Fitting a minibinder to the surface of a Cloacimonadota NTPase

A histidine sits on a loop between a helix and a strand, the only aromatic side chain in a site otherwise rich in lysine. That site belongs to our target, an NTPase from a Cloacimonadota bacterium, of which the sequence here may be a single domain. We start from a minibinder of 77 residues and compare each new design with the template, the best design so far. All structures and binding effects come from a computer model and its score for the interface, with nothing measured.

Here is the target: MNNILITGYPGVGKTTLINKIKEKLSCKSDGFYTHEKREKGRRTGFYITDFCGNQMVMADVNLETQYRVSKYGVNIDAFEKIGVNALERGLKHADIIIIDEIGKMEMFSKKFCSVLMKVLDSEKPVLATIKKRDCKLTAQIKARHDVKIYEITVDNRYEMLRTILGQIEKI

And here is the starting binder: MKIELIEYKNSVGLIMEDEKTGKYYVFKVYKVDNKYKIQTLIVDGDISYEKEITEKEYKKLKKIFKKLFREDRRLRR

Predicted complex (target, then binder):
Amino acid sequence: MNNILITGYPGVGKTTLINKIKEKLSCKSDGFYTHEKREKGRRTGFYITDFCGNQMVMADVNLETQYRVSKYGVNIDAFEKIGVNALERGLKHADIIIIDEIGKMEMFSKKFCSVLMKVLDSEKPVLATIKKRDCKLTAQIKARHDVKIYEITVDNRYEMLRTILGQIEKI
Amino acid sequence: MKIELIEYKNSVGLIMEDEKTGKYYVFKVYKVDNKYKIQTLIVDGDISYEKEITEKEYKKLKKIFKKLFREDRRLRR
Repeated sequence: MNNILITGYPGVGKTTLINKIKEKLSCKSDGFYTHEKREKGRRTGFYITDFCGNQMVMADVNLETQYRVSKYGVNIDAFEKIGVNALERGLKHADIIIIDEIGKMEMFSKKFCSVLMKVLDSEKPVLATIKKRDCKLTAQIKARHDVKIYEITVDNRYEMLRTILGQIEKI
Repeated sequence: MKIELIEYKNSVGLIMEDEKTGKYYVFKVYKVDNKYKIQTLIVDGDISYEKEITEKEYKKLKKIFKKLFREDRRLRR
């Protein structure tokens, strides 16, 4: 089992956990993460950032696109330019691929869904966060024989860090 | 309920979609390191219930998953 997926309710600390795990890895990692874009203390969107420091606005309240999640319009092209490229690069060169998050915004991209399946099918270790409420694709991912899923809660976050690091060492 | 089956050499996954609510329920039974396990990935917060099971239970659960899938396909024809 070389695909380790972390799930949990929004705001429970999934991103914090995956970042703490990354800080403790000594091997070469690649992938992408998302984080809040804030203006005057108010969340207005999301950035996508790869492990080389490339960053673009992935979603914004002011984006007028057909792809929307809540009040945010999603820039699929920006996501693909940073995120899909990071996964393709990771498949070639990384010791572990890290994804934050396999979520609704990201899954608007058919390119992402395609390369994600290649990443999961590969022998490369994968550490990812995945949305809690399933759609067809996330349910299929969670049912894979090569996927191990950990749910984090406010009560288990510290224990989960040690547990997941132990699983990565076994890969 | 709409049922899908994902079958591998040492595992069977069952995906159930409640079409009225859009909720998904995911179960998988698998063999790993000479042990047999079931994992339940339930919607609404509590995803991971994992339990070691016997080989007999594993074989029985695989049959149940496949029967549910076949009966769902018959009802949808």

The first design combines p.Ile6Asn, p.Leu41Phe and p.Gly45Thr, and it is predicted to bind worse. In the template, binder Ile6 rests against target Gln140, Leu41 lies against target Lys142 and Ile149, and the backbone of loop residue Gly45 hydrogen-bonds to target Tyr9 and Lys132. The model cannot place the mutant reliably, so any of these changes could be responsible.

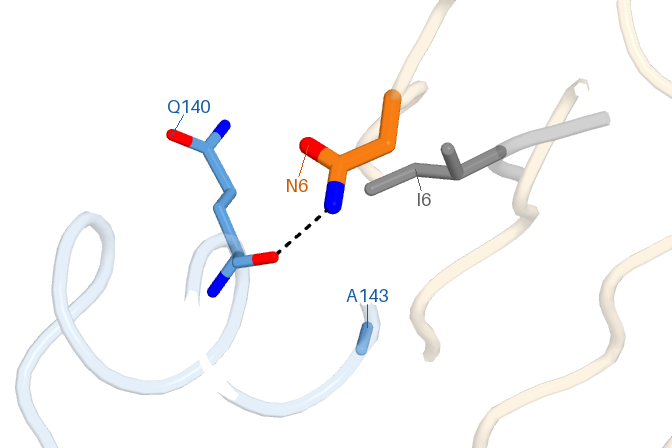
The p.Ile6Asn mutation beside target Gln140 and Ala143, with the old side chain gray, the new one orange and target residues blue. In every panel, a dashed line is a polar contact in that particular model; the discussion ignores those that don't recur across predictions.

Next come p.Ile15Phe and p.Tyr24Met, which together are inferior by the score. On neighboring binder strands, Ile15 covers target Ala139, Gln140 and Ala143, while Tyr24 lies along target Asp134, Cys135, Lys136 and Ala139 and hydrogen-bonds to the Lys136 backbone. The mutant's position is uncertain. Phenylalanine may crowd the helix, and methionine lacks tyrosine's ring and hydroxyl, but we cannot separate the effects.

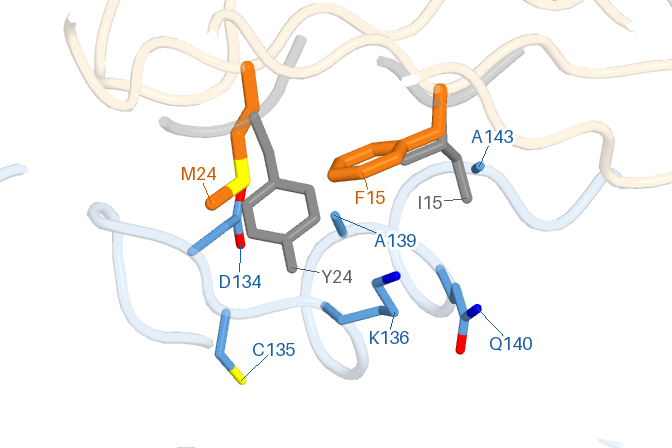
The p.Tyr24Met and p.Ile15Phe mutations with target Asp134, Cys135, Lys136, Ala139, Gln140 and Ala143.

With p.Tyr8Asn, p.Ser11Thr and p.Lys28Leu, the design comes out behind in the prediction. Binder Tyr8 and Ser11 normally touch our histidine, target His145. Binder Lys28, on the third strand, donates hydrogen bonds to the backbone of target Lys142, Arg144 and Val147, where the helix ends. Leucine cannot do that, which makes it a plausible culprit, though there is no dependable structure to check.

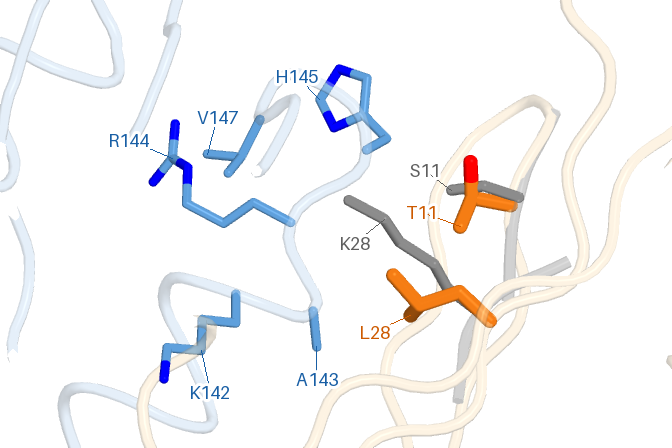
The p.Lys28Leu and p.Ser11Thr mutations, laid onto the template's pose, with target Lys142, Ala143, Arg144, His145 and Val147.

The pair p.Ile6Leu and p.Val32Glu is predicted to bind better. On the first strand, Leu6 meets target Ala143 where isoleucine met Gln140, giving it a nonpolar partner. On the third strand, Val32 had no lasting contact, whereas Glu32 forms a salt bridge with target Lys148. Either could help, and both enter the template.

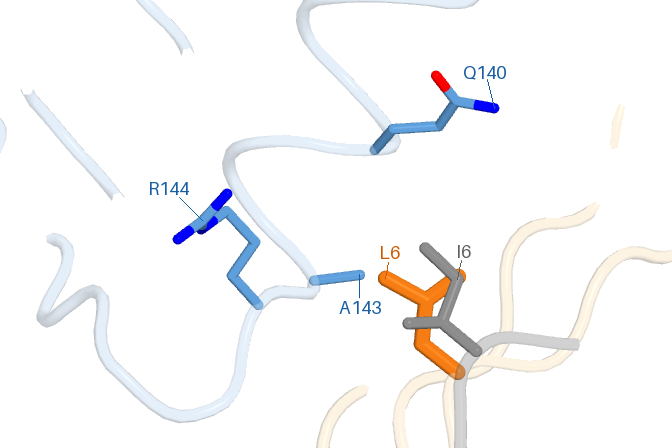
The p.Ile6Leu mutation with target Gln140, Ala143 and Arg144.

Now take p.Ser11Thr with p.Val26Ile, a combination predicted to be very harmful. Binder Ser11 touches target His145, and Val26 sits against target Ala139, Lys142 and Ala143. Each mutation adds just one carbon, yet the model loses confidence in the arrangement. Perhaps one or both positions have no room to spare.

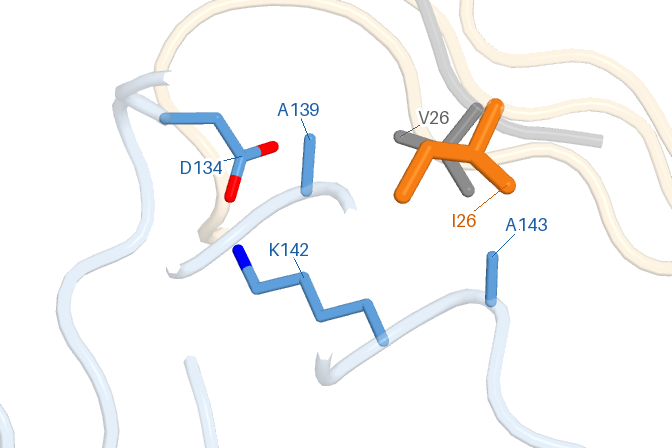
The p.Val26Ile mutation, laid onto the template's pose, with target Asp134, Ala139, Lys142 and Ala143.

On its own, p.Ile15Trp is far inferior by the score. Isoleucine lies against Ala139, Gln140 and Ala143 on the target helix, and with tryptophan no convincing complex emerges. Alanines let a partner approach closely, so a large ring probably holds the surfaces apart. That reading also fits the earlier design carrying phenylalanine here.

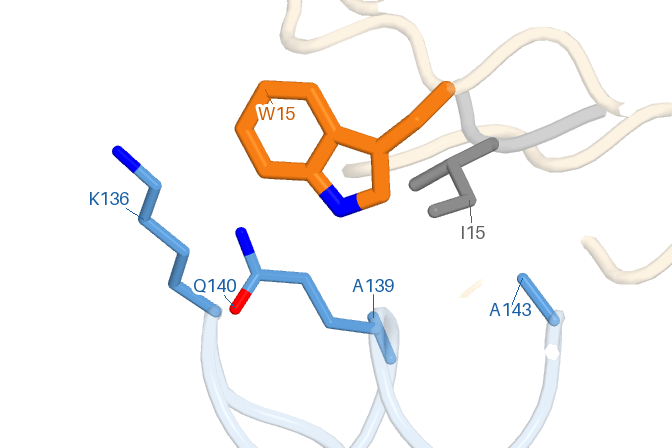
The p.Ile15Trp mutation with target Lys136, Ala139, Gln140 and Ala143.

Another single mutation, p.Leu41Lys, is predicted to bind worse. From the fourth strand, leucine reaches target Lys142 and Ile149. Lysine would bring positive charge toward an already positive neighbor, although the mutant is too uncertainly placed to confirm this. Since the phenylalanine design also lost ground, leucine's shape may matter as well.

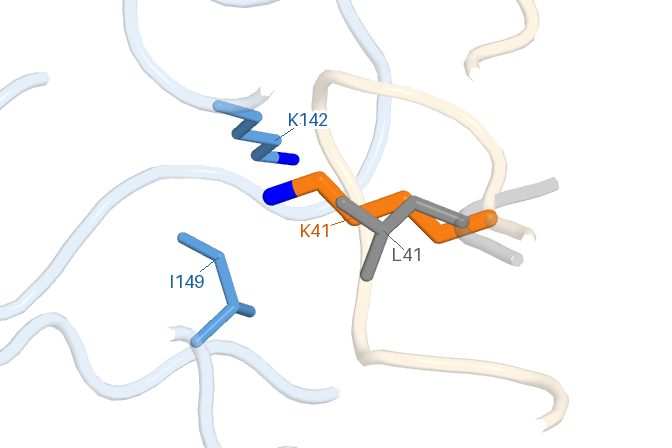
The p.Leu41Lys mutation, laid onto the template's pose, with target Lys142 and Ile149.

On the fifth strand, p.Asp46Ser is predicted to be helpful. Aspartate only grazes target Tyr9 and Lys132, and serine only grazes Lys132 and Glu151, so direct contacts explain little. In the starting structure, however, the aspartate lies close to target Glu151, and removing its charge may ease repulsion. Ser46 joins the template.

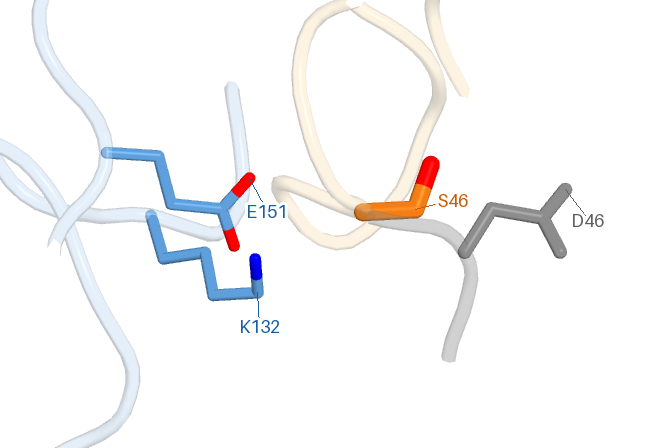
The p.Asp46Ser mutation with target Lys132 and Glu151.

A design carrying p.Tyr8Gln and p.Leu41Ile comes out behind in the prediction. Binder Tyr8 leans on target Arg144 and His145; glutamine keeps the histidine contact and hydrogen-bonds to its side chain and backbone. Ile41 still touches target Lys142 but lets go of Ile149. Elsewhere, binder Glu4 gains a salt bridge to target Lys136 and stops resting on Gln140. The new polar bonds apparently do not make up for what is lost.

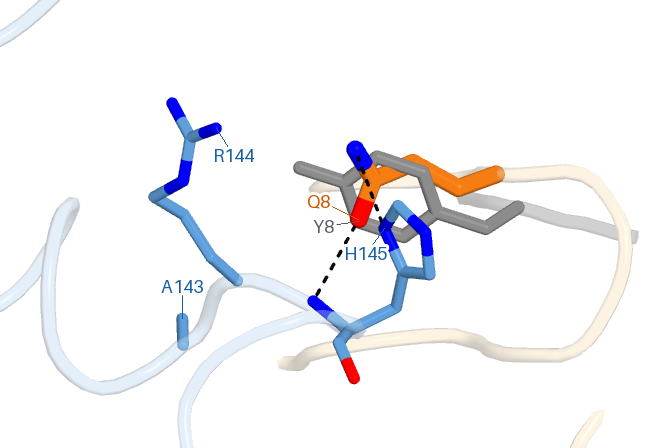
The p.Tyr8Gln mutation with target Ala143, Arg144 and His145.

When p.Gln39Leu accompanies p.Asp44Glu, the design is predicted to bind much better. Binder Gln39, on the fourth strand, gives up its hydrogen bond to the backbone of target Ile149, and leucine finds no stable partner. Loop residue 44 goes from brushing target Tyr9 to brushing Lys132, Arg133 and Asp134. Binder Ser46 gains a hydrogen bond to Lys132, while Leu41 loses Ile149. These contacts hardly account for so large a gain, but both mutations are carried forward.

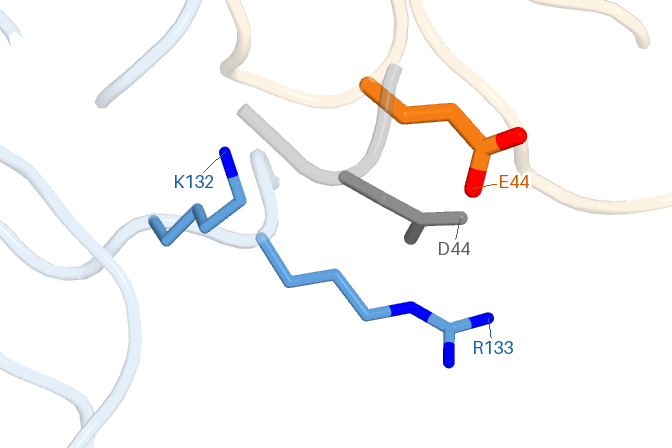
The p.Asp44Glu mutation with target Lys132 and Arg133.

Pairing p.Tyr8Gln with p.Phe69Tyr leaves the design far behind in the prediction. Glutamine again adds a hydrogen bond to target His145, which tyrosine simply lay against. Position 69, in the binder's helix, has no regular target contact either way. Farther off, binder Tyr30 loses a hydrogen bond to target Lys148, and binder Ile47 loses its hold on Ile149. The damage may be indirect, and we cannot assign it to one mutation.

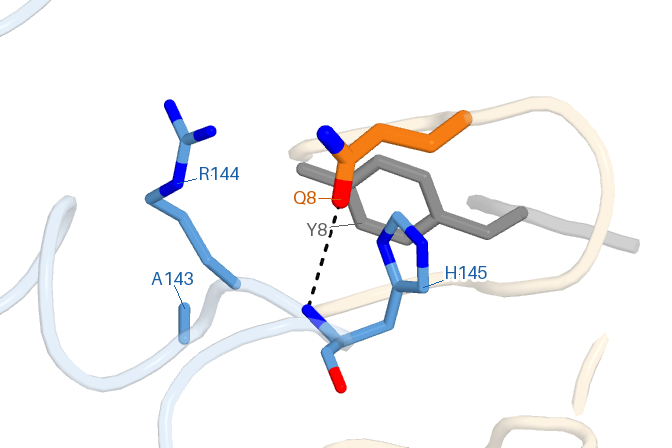
The p.Tyr8Gln mutation with target Ala143, Arg144 and His145.

The loop mutation p.Asn10Tyr is predicted to be harmless, with about the same score. Neither side chain keeps in touch with the target. Binder Val43 and Glu44 pick up target Arg133, the latter through a salt bridge, while Ser46 loses its bond to target Lys132 and Ile47 loses Ile149 and Glu151. These changes may cancel, and the template stays as it is.

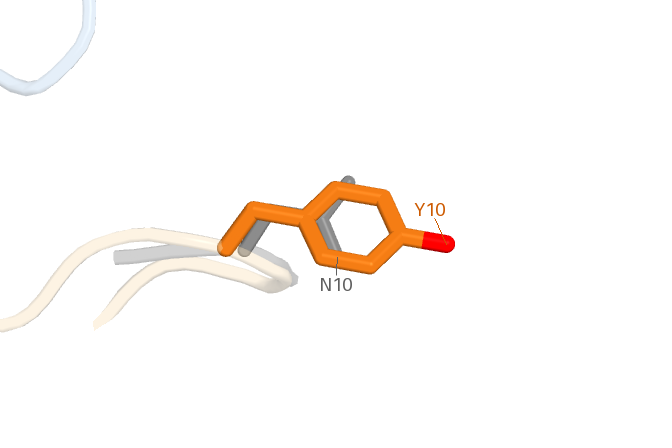
The p.Asn10Tyr mutation, with no target residue near enough to draw.

Together, p.Gly13Ala, p.Tyr24Phe and p.Gly45Asp are predicted to bind much worse. Binder position 13 skims target Ala143 before and after. Without its hydroxyl, Phe24 loses the bond to the target Lys136 backbone and lies against Lys136, Ala139 and Gln140, away from Asp134 and Cys135. Asp45 drops glycine's backbone hydrogen bond to target Asp134. The binder shifts, and although Glu17 finds a salt bridge to target Lys136, Glu4 loses its bond to Gln140 and Ile15 leaves Ala139. The hydroxyl and the glycine may both help hold the binder in register.

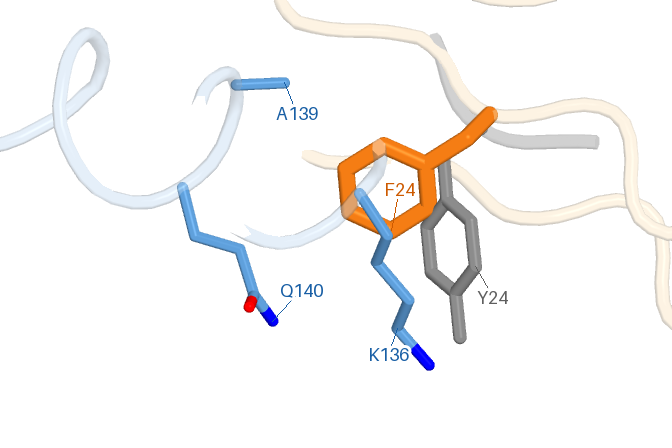
The p.Tyr24Phe mutation, with the old binder laid onto the new pose, beside target Lys136, Ala139 and Gln140.

The combination of p.Tyr8Gln, p.Asn10Tyr and p.Ser11Gly is superior by the score. Gln8 touches target Arg144 as well as His145 and hydrogen-bonds to the histidine's backbone. Gly11 makes only a glancing contact where serine lay against His145, and both Tyr10 and Tyr30 now reach that histidine, though Tyr30 loses its bond to target Lys148. Tyr10 alone brought no gain, and earlier designs with Gln8 lost ground, so glycine may provide room or flexibility for the group to settle. All three enter the template.

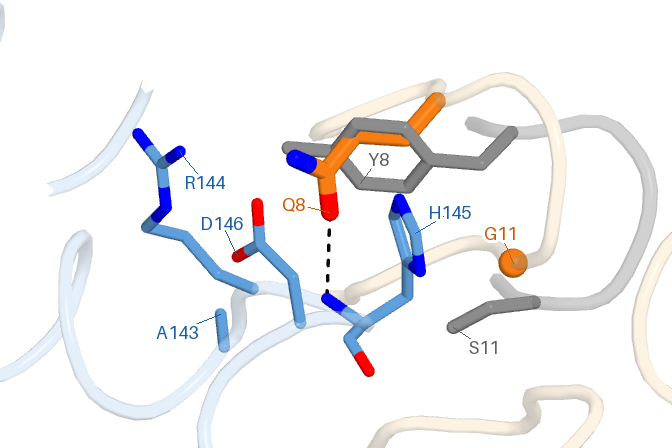
The p.Tyr8Gln and p.Ser11Gly mutations with target Ala143, Arg144, His145 and Asp146.

With p.Met16Leu, the design comes out about level in the prediction. Neither side chain on this second strand has a lasting contact with the target, so a swap between similar nonpolar residues understandably matters little. The template keeps methionine.

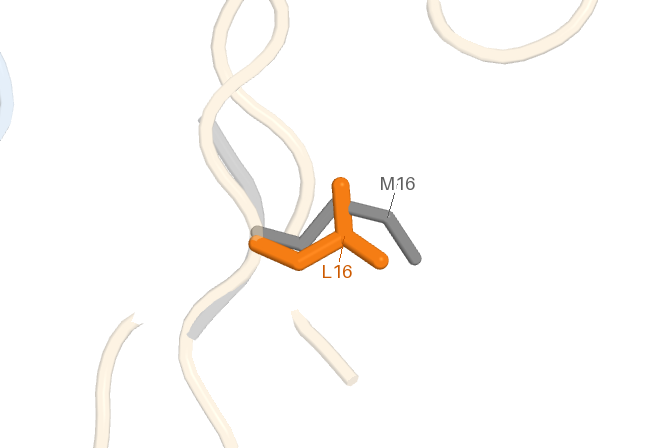
The p.Met16Leu mutation, with no target residue near enough to draw.

The design with p.Leu41Ile and p.Tyr58Phe is far inferior by the score. In the current template, neither binder Leu41 nor helix residue Tyr58 holds on to the target, and the mutant cannot be placed with confidence. Contacts offer no explanation here.

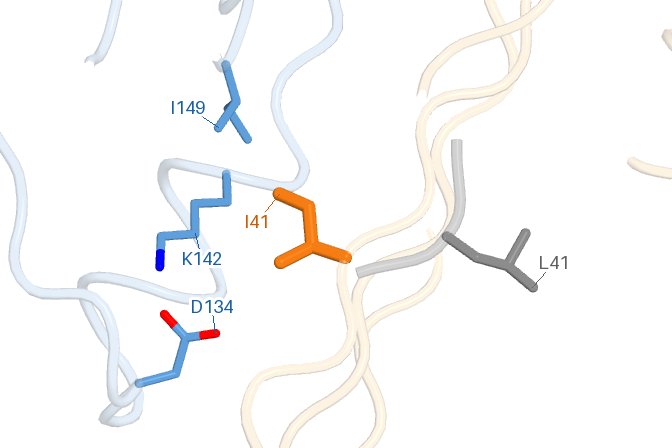
The p.Leu41Ile mutation, laid onto the template's pose, with target Asp134, Lys142 and Ile149.

Combining p.Leu41Ile with p.Lys56Glu is predicted to be very harmful. Binder Lys56 also sits in the helix without a regular target contact, and again no reliable complex results. Suspicion falls on the shared isoleucine, whose branch near the backbone might disturb the local fit, but it is never tested alone.

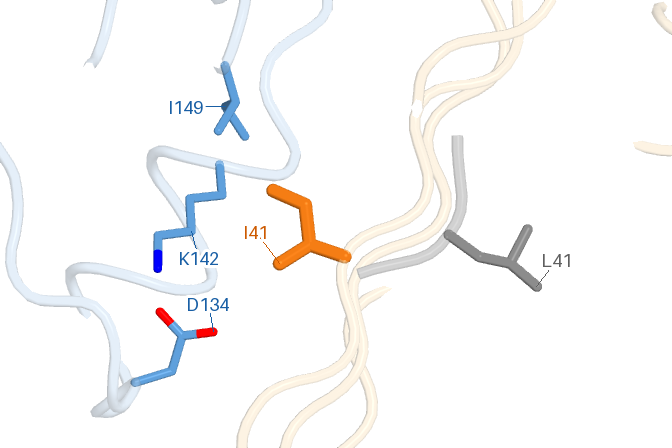
The p.Leu41Ile mutation, laid onto the template's pose, with target Asp134, Lys142 and Ile149.

The best design overall is therefore the template carrying p.Ile6Leu, p.Tyr8Gln, p.Asn10Tyr, p.Ser11Gly, p.Val32Glu, p.Gln39Leu, p.Asp44Glu and p.Asp46Ser. It is predicted to bind far better than the starting binder, and the model is confident about its interface.

Its sequence is: MKIELLEQKYGVGLIMEDEKTGKYYVFKVYKEDNKYKILTLIVEGSISYEKEITEKEYKKLKKIFKKLFREDRRLRR

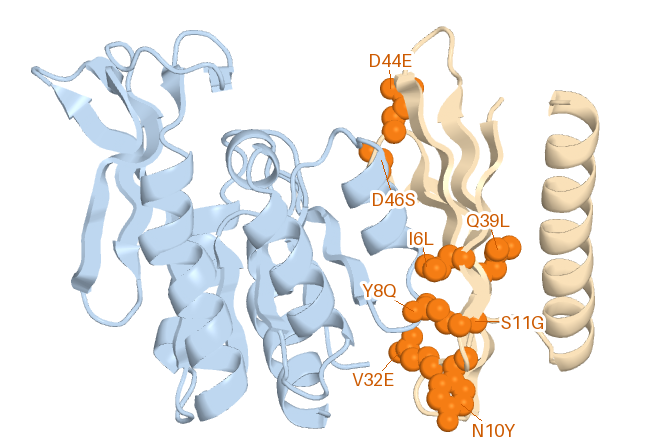
The whole final complex, with the target pale blue, the binder pale orange and side chains that differ from the start as orange spheres.

So what does this target want? The predictions favor compact nonpolar side chains over target Ala139 and Ala143, supplied by binder Leu6, Ile15 and Val26. They favor keeping hydrogen-bond donors for the target's exposed backbone, with Tyr24 at Lys136 and Lys28 at the end of the helix. Around target His145, the preferred arrangement is a polar Gln8 with aromatic Tyr10 and Tyr30, accompanied by a glycine at 11.

Toward the edges, the favored design answers target lysines with glutamates, using Glu4 for Lys136 and both Glu32 and Glu50 for Lys148. A small, neutral Ser46 bonds to target Lys132 and Glu151, while Ile47 lies against Ile149 and bonds to Glu151 through its backbone. Leu39 and Glu44 are worth keeping as a pair, although their predicted benefit remains unexplained.

The predictions argue against a large ring at binder position 15, lysine at 41 and aspartate at 46. More tentatively, since these changes come only in combinations, they discourage threonine at 11, isoleucine at 26, any other replacement tried for Leu41, and giving up Tyr24, Lys28 or Gly45.